A phenylalanine sits on a loop of this thioredoxin-dependent peroxiredoxin, with a methionine beside it and lysines and arginines all around. That mix of oily and positively charged surface is the site for a 72-residue minibinder. The structures and binding effects described here are a prediction model's presumably sensible guesses, and none has been measured.

The target sequence: MPLDVGQPAPDFCLPDENGQEHCLHDYRGRVVVLYFYPKDNTPGCTTEAVGFRDQYNRFAAANVVILGVSPDPPARHQRFKAKYNLPFPLLSDPERTVLRAYDAWGPKRMFGKTKEGVLRKTYIIDPEGRIAHIFPKVKPKGHADEVWATLQRLGLVPSEEPGSESA

The starting binder: GPESPAERRLRIILFMQSYIRRFERAMLFLRRRGLLSEREMEEALSEYDDMQDELADAEDDPDYDEEDFDDQ

Predicted complex (target, then binder):
Amino acid sequence: MPLDVGQPAPDFCLPDENGQEHCLHDYRGRVVVLYFYPKDNTPGCTTEAVGFRDQYNRFAAANVVILGVSPDPPARHQRFKAKYNLPFPLLSDPERTVLRAYDAWGPKRMFGKTKEGVLRKTYIIDPEGRIAHIFPKVKPKGHADEVWATLQRLGLVPSEEPGSESA
Amino acid sequence: GPESPAERRLRIILFMQSYIRRFERAMLFLRRRGLLSEREMEEALSEYDDMQDELADAEDDPDYDEEDFDDQ
């Protein structure tokens, strides 16, 4: 079922790398960046996660939550987080229930065949729990900067430094 | 005897490398001739990136095994 901007984001509860449950409804009052990626420790997924890590201080200063979701089990997430010092939760969706709810599971063509897999998508969810923006086909390089720029355009984070008064 | 897991993994990696190389060459050829729409180019690049990720997974995981390549 296609999702659209303005709709309530599908609620969920998923465990993080430590087994701690995260429910989307617990994040009301904060902007949530929810990104879906195929598999820990592959080059694309590492580039994407490291991009969010390298920009993390600006997201955190704006009270923005970053949550990564993949089918990997918590133990694999733990190793991925430790290896790359990722400062945000990685959530496990081994049954692909949340991936399907967010249209992030579906057919991909590779090597002349079609197989089901994770579709790389990112959602910006506003403090009221509604979808504010959808990145339907994410390229890992530069994505964290792209998300930040979009948050600024939507007025969901403060304008930058003193230059912001010149708007 | 039958193909070992290590021999199977190597065969799969070599197939992926060859396929990706031919795919890239074809994509660039069509792009240069103006034969790909913006949408078609986006789909081709997305497929290319996914295949590069799968190759990297196969190269980094000595236990890599994927049924999709049984006929290669």

The phenylalanine is the target's Phe111. The binder surrounds it with Phe15, Met16, Tyr19 and Ile20 from its first helix, Met51 and Glu54 from its second, and Phe69 from its tail. Acidic residues on the second helix and tail meet the target's positive charges. Each mutant is made from the working design, the best so far, and compared with it. Substitutions always refer to the binder.

## Mutant 1: S46P + D68G

The binder's Ser46 grazes the target's Lys137. Its Asp68, in the tail, forms a salt bridge with target Lys115 and a backbone hydrogen bond with Lys113.

Predicted binding is about the same, so the working design stays. Pro46 rests against Lys137, Gly68 only brushes Lys115, and the binder's Asp71 loses its salt bridge to Lys113. These tail charge pairs seem to be worth little, perhaps because they are exposed to water.

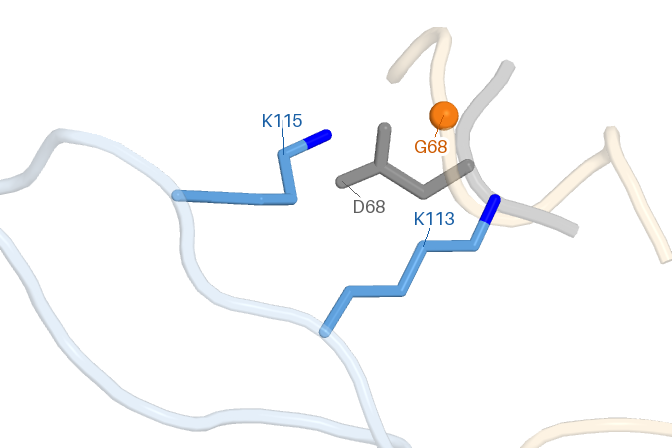
D68G near the target's Lys113 and Lys115, with the old side chain in gray, the new in orange and target residues in blue. In every panel, a dashed line is a polar contact in that particular model; some don't hold up in repeat predictions, and the text doesn't count them.

## Mutant 2: E43R + D50Y

Binder Glu43 has only a glancing contact with target Lys137. Asp50 lies against the target's Lys108 and Met110 and pairs with the lysine's charge.

This mutant is a poorer predicted binder and is dropped. Arg43 finds no steady partner, while Tyr50 keeps the packing but cannot form the salt bridge. Both substitutions remove negative charge facing a positive surface, so either could be responsible.

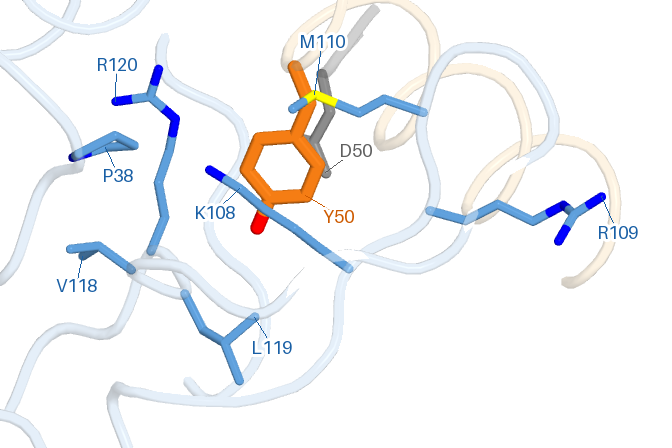
D50Y among target residues including Lys108, Met110 and Arg120.

## Mutant 3: E47G + D53F

The binder's Glu47 leans on target Arg109. Its Asp53 accepts a hydrogen bond from the backbone of target Gly44 and forms a salt bridge with Arg120.

The modelled interface deteriorates sharply, and neither change is kept. The binder adopts a different pose, with Phe53 against the target's Lys137, Val138 and Lys139, and Gly47 without a lasting contact. An aromatic ring cannot replace the aspartate's polar bonds, which may have held the original pose.

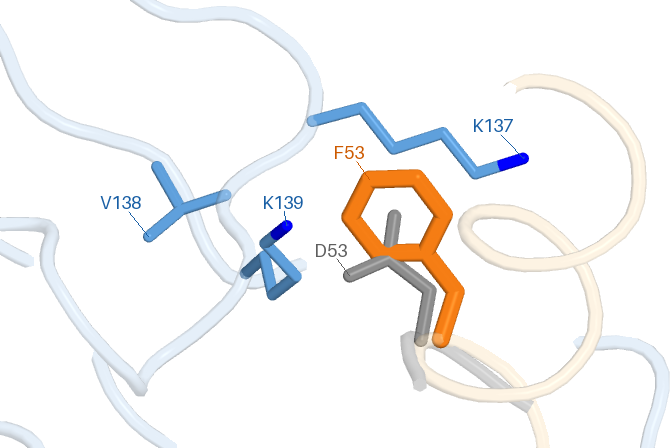
D53F by the target's Lys137, Val138 and Lys139, with the old binder laid onto the new pose.

## Mutant 4: F15L + D50I

Binder Phe15 is part of the cluster around target Phe111, and Asp50 is the partner of target Lys108.

The result is a far poorer predicted binder, which is discarded. The model cannot place it with confidence, so there are no new contacts to interpret. Losing the charge at 50 is a plausible cause, though the smaller side chain at 15 may contribute.

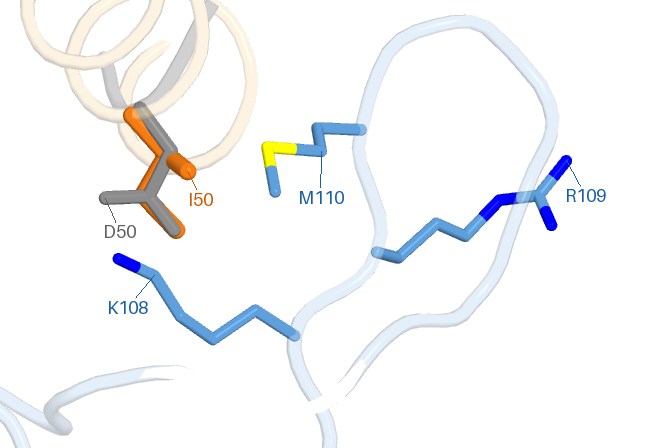
D50I beside the target's Lys108, Arg109 and Met110.

## Mutant 5: P2G + E67D

Pro2 and Glu67 lie in loops near opposite ends of the binder, and neither has a steady contact with the target.

The modelled interface is essentially unchanged, and the working design stands. Gly2 and Asp67 make no regular contacts either, which probably explains the indifference.

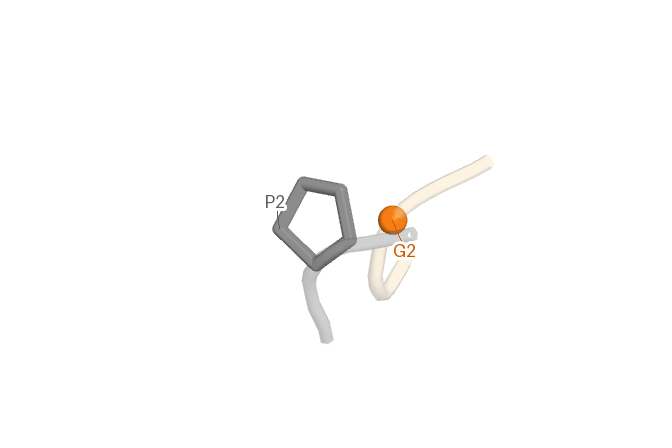
P2G, with no target residue close enough to be drawn.

## Mutant 6: E54N + D68P

The binder's Glu54 lies across the target's Met110 and Phe111, while its Asp68 links to Lys113 and Lys115.

Predicted binding holds level, and the pair is not adopted. Asn54 keeps the packing and hydrogen-bonds to Lys115. Pro68 retains the backbone bond to Lys113 and settles against Phe111, but the binder's Phe15 and Phe69 leave that ring and its Asp71 parts from Lys113. With new packing along the second helix too, gains and losses may cancel.

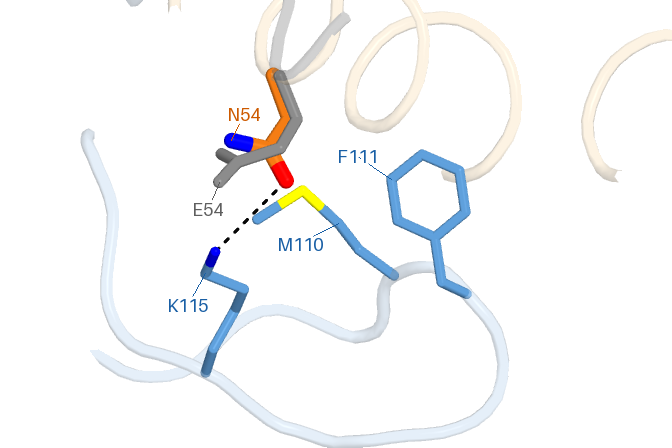
E54N near the target's Met110, Phe111 and Lys115, with the old binder laid onto the new pose.

## Mutant 7: D49W + D57E

Binder Asp49, on the second helix, has no stable target contact. Two turns along, Asp57 touches the target's Lys39 and Thr42 and forms a salt bridge with the lysine.

The modelled interface improves, and this mutant becomes the working design. Trp49 covers the target's Pro43, Gly44 and Pro140, while Glu57 keeps the Lys39 bridge. Binder Asp50 gains a bridge to target Arg120, and Glu54 one to Lys115, as Asp68 and Asp71 lose theirs. Prolines and glycine offer a good surface for a broad aromatic ring, so the tryptophan is the likelier source of the gain, although the two changes came together.

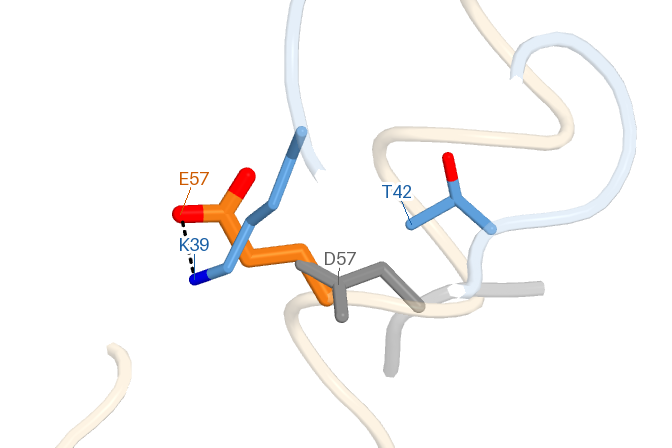
D57E next to the target's Lys39 and Thr42.

## Mutant 8: D53P + D60W

In the working design, binder Asp53 hydrogen-bonds to the target's Thr42 and Gly44 backbone and pairs with Arg120. Binder Asp60 has no regular partner.

This is a much poorer predicted binder, and it is set aside. No reliable pose emerges. Proline removes the carboxylate and tends to disrupt a helix, either of which could explain the loss, while the effect of Trp60 cannot be separated.

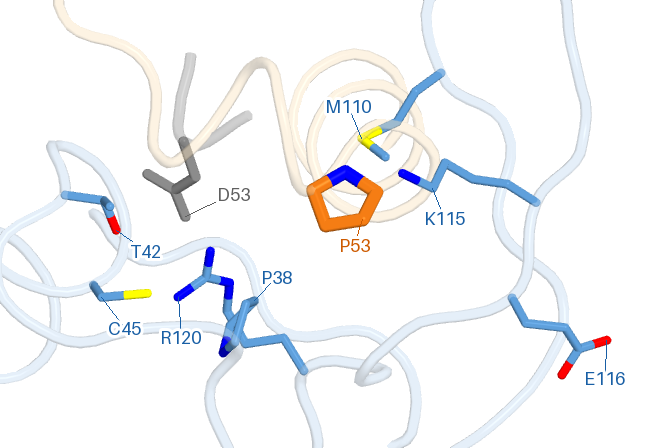
D53P near target residues including Thr42, Cys45 and Arg120, with the mutant laid onto the earlier design's pose.

## Mutant 9: M16L + S46K

The binder's Met16 presses on target Phe111, and its Ser46 now sits against target Lys137.

The modelled interface deteriorates, so both residues stay as they were. Leu16 still meets Phe111, but neighboring Phe15 loses touch with it. Lys46 stretches along the target's Lys137, Val138 and Lys139 and hydrogen-bonds to the Lys137 backbone. The added contacts may be outweighed by putting a positive charge among lysines, or by a poorer fit around Phe111.

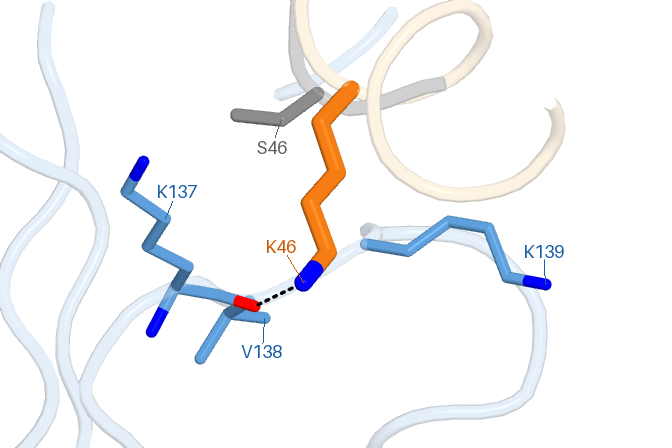
S46K alongside the target's Lys137, Val138 and Lys139.

## Mutant 10: E42A + L45I

Both binder residues face target Lys139, Glu42 just skimming it and Leu45 lying against it.

There is no real change in predicted binding, and the working design is retained. Ala42 loses the contact, Ile45 preserves the leucine's packing, and the tail picks up contacts with target Lys113. This edge of the interface appears tolerant of modest changes.

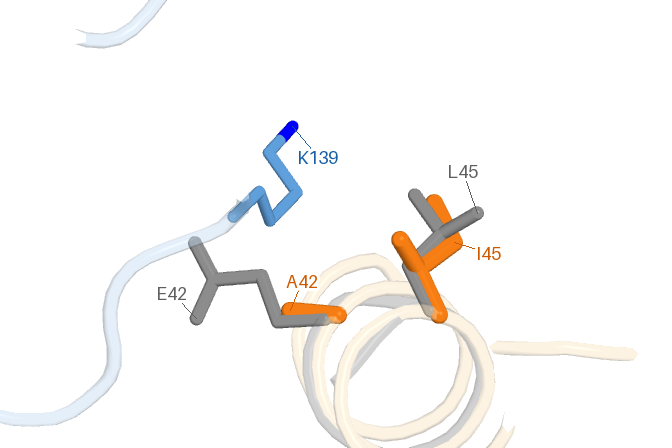
L45I and E42A near the target's Lys139.

## Mutant 11: I20K + E47Y

Binder Ile20 helps enclose target Phe111, and Glu47 rests on target Arg109.

The modelled interface deteriorates badly, and the mutant is abandoned. Its placement on the target is uncertain. A lysine in the hydrophobic cluster is the natural suspect, since burying a charge is costly, but the bulky Tyr47 could also interfere.

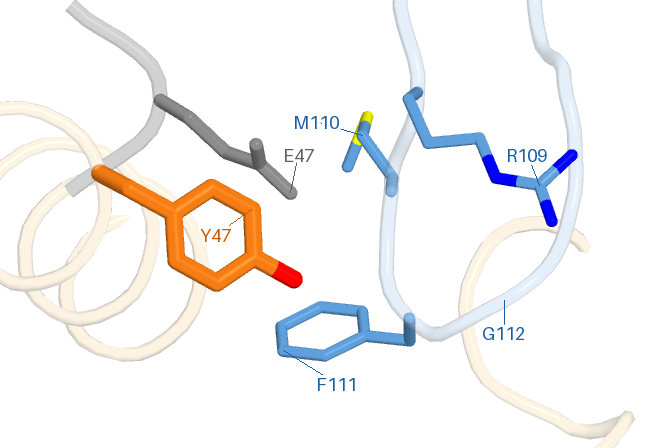
E47Y by the target's Arg109, Met110, Phe111 and Gly112.

## Mutant 12: D53Y + E54I

The binder's Asp53 bonds to the target's Thr42, Gly44 and Arg120. Next door, Glu54 packs against target Met110 and Phe111 and pairs with Lys115.

Together the substitutions give a far poorer predicted binder, which goes no further. The model finds no convincing arrangement. Since position 54 accepted an uncharged asparagine earlier, suspicion falls mainly on exchanging Asp53 for a large ring, though isoleucine may bring its own problems.

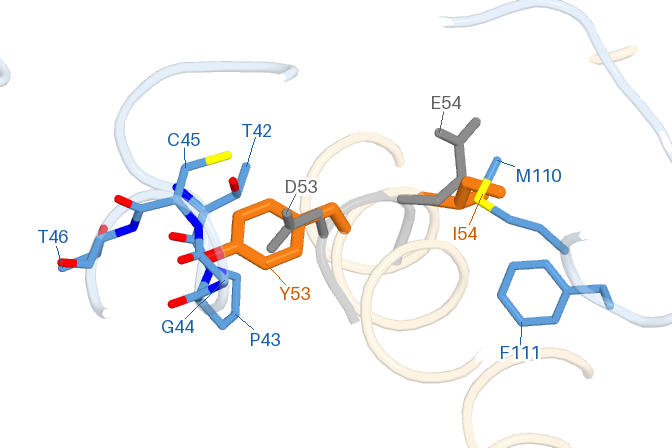
D53Y and E54I near target residues including Thr42, Gly44, Met110 and Phe111, with the mutant laid onto the earlier design's pose.

## Mutant 13: E42D + E57D

Two binder glutamates are shortened: Glu42, at the fringe of target Lys139, and Glu57, which pairs with target Lys39.

The modelled interface neither improves nor deteriorates appreciably, so the glutamates remain. Asp42 forms a salt bridge with Lys139, Asp57 maintains the one with Lys39, and binder Asp71 regains Lys113. Reverting position 57 at no evident cost supports Trp49 as the source of mutant 7's gain, unless the new bridges mask a loss.

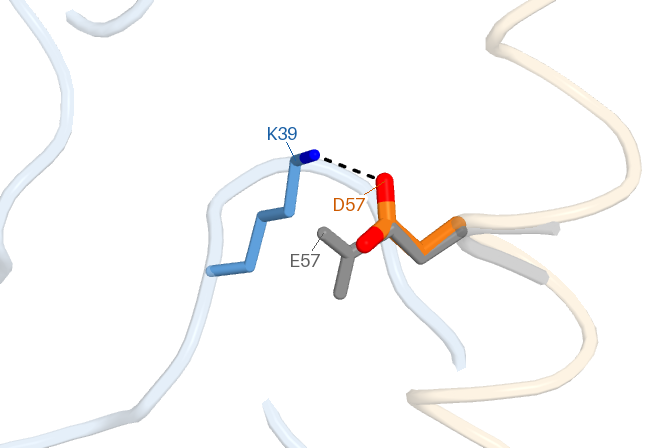
E57D beside the target's Lys39.

## Mutant 14: M51V + D53Q

Binder Met51 nestles against the target's Met110 and Phe111, and Asp53 holds its polar links to Thr42, Gly44 and Arg120.

Predicted binding is far poorer, and the pair is rejected. The model has no trustworthy pose for it. Glutamine can hydrogen-bond, but it is longer than aspartate and neutral, so this spot may need both the short reach and the charge. Valine, shorter than methionine and less suited to a helix, could add to the damage.

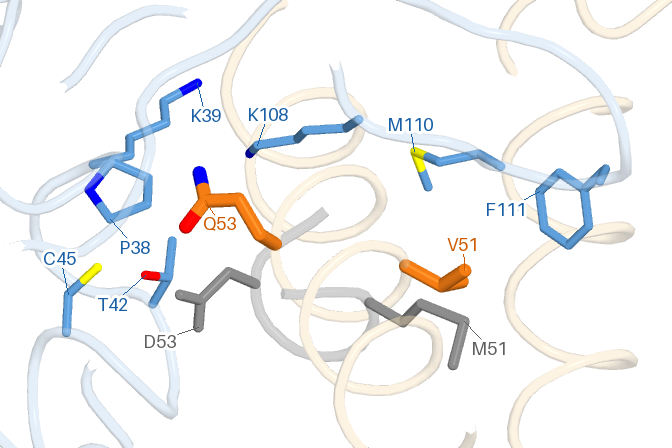
D53Q and M51V among target residues including Thr42, Cys45, Met110 and Phe111.

## Mutant 15: D50K + D70L

The binder's Asp50 bridges the target's Lys108 and Arg120, whereas Asp70 in the tail hardly reaches Lys113.

A large deterioration of the modelled interface leaves the working design in place. This binder also lacks a dependable pose. Lysine at 50 would face two positive groups, making repulsion the likely explanation and fitting the losses seen with tyrosine and isoleucine there.

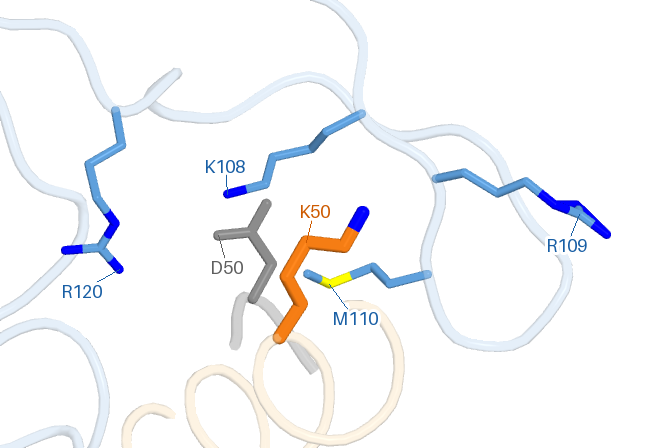
D50K near the target's Lys108, Arg109, Met110 and Arg120.

## Mutant 16: E47G + D60E

Binder Glu47 touches target Arg109, and Asp60 has no consistent contact.

The mutant is about as good a predicted binder as the working design and does not replace it. Gly47 gives up Arg109, and Glu60 forms a salt bridge with target Arg76 while binder Glu57 loses its bridge to Lys39. That E47G is tolerated here points to D53F as the main trouble in mutant 3.

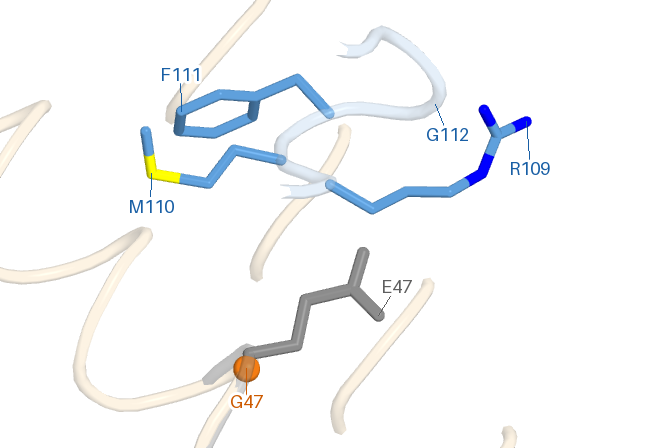
E47G by the target's Arg109, Met110, Phe111 and Gly112.

## Mutant 17: A56G + D71G

The binder's Ala56 sits against the target's Thr42 and Pro43. Asp71, near the tail's tip, has no steady contact in the working design.

This is a better predicted binder, and both substitutions are carried forward. Gly56 only brushes Pro43 and Gly71 has no lasting partner, but binder Asp53 gains a hydrogen bond to the backbone of target Cys45. Removing the alanine's methyl group may let the aspartate seat more closely, though a contribution from Gly71 cannot be excluded.

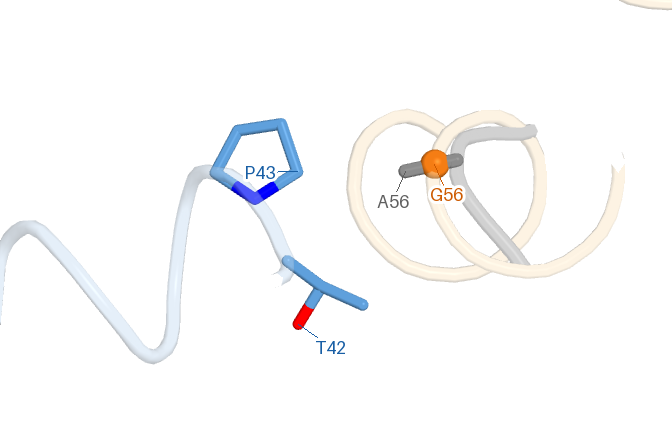
A56G next to the target's Thr42 and Pro43.

## What the target wants

Mutant 17 is the best design overall. Carrying D49W + A56G + D57E + D71G, it is a far better predicted binder than the start, with a confidently modelled interface.

Its sequence: GPESPAERRLRIILFMQSYIRRFERAMLFLRRRGLLSEREMEEALSEYWDMQDELGEAEDDPDYDEEDFDGQ

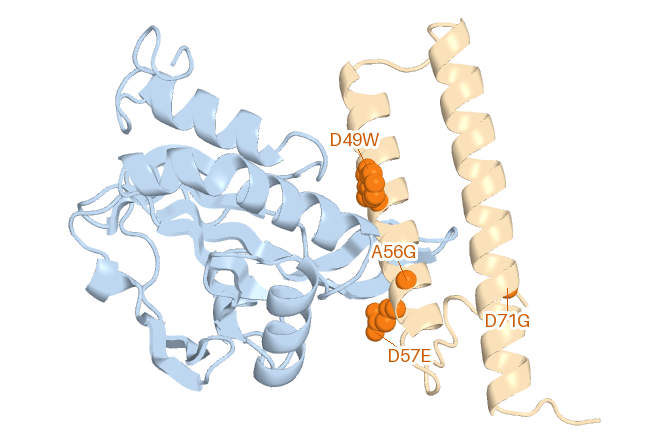
The final complex, with the target in pale blue, the binder in pale orange and side chains that differ from the start as orange spheres.

The predictions favor two aspartates on the binder's second helix. Asp53 hydrogen-bonds to the target's Thr42 and the backbone of Gly44 and Cys45 and pairs with Arg120, while Asp50 bridges Lys108 and Arg120. Every mutant replacing either is a poorer predicted binder, although each also carries a second substitution.

They also favor keeping the cluster around the target's Met110 and Phe111, built from the binder's Phe15, Met16, Tyr19, Ile20, Met51 and Phe69. A tryptophan at binder position 49 appears to suit the target's Pro43, Gly44 and Pro140, and a glycine at 56 may leave useful room beside Thr42 and Pro43. Either acidic residue serves at 57, opposite target Lys39, and the tail's salt bridges look dispensable.

The things to avoid, by these predictions, are bulky or neutral replacements for Asp50 and Asp53, charge inside the hydrophobic cluster, and positive side chains facing the target's lysines and arginines.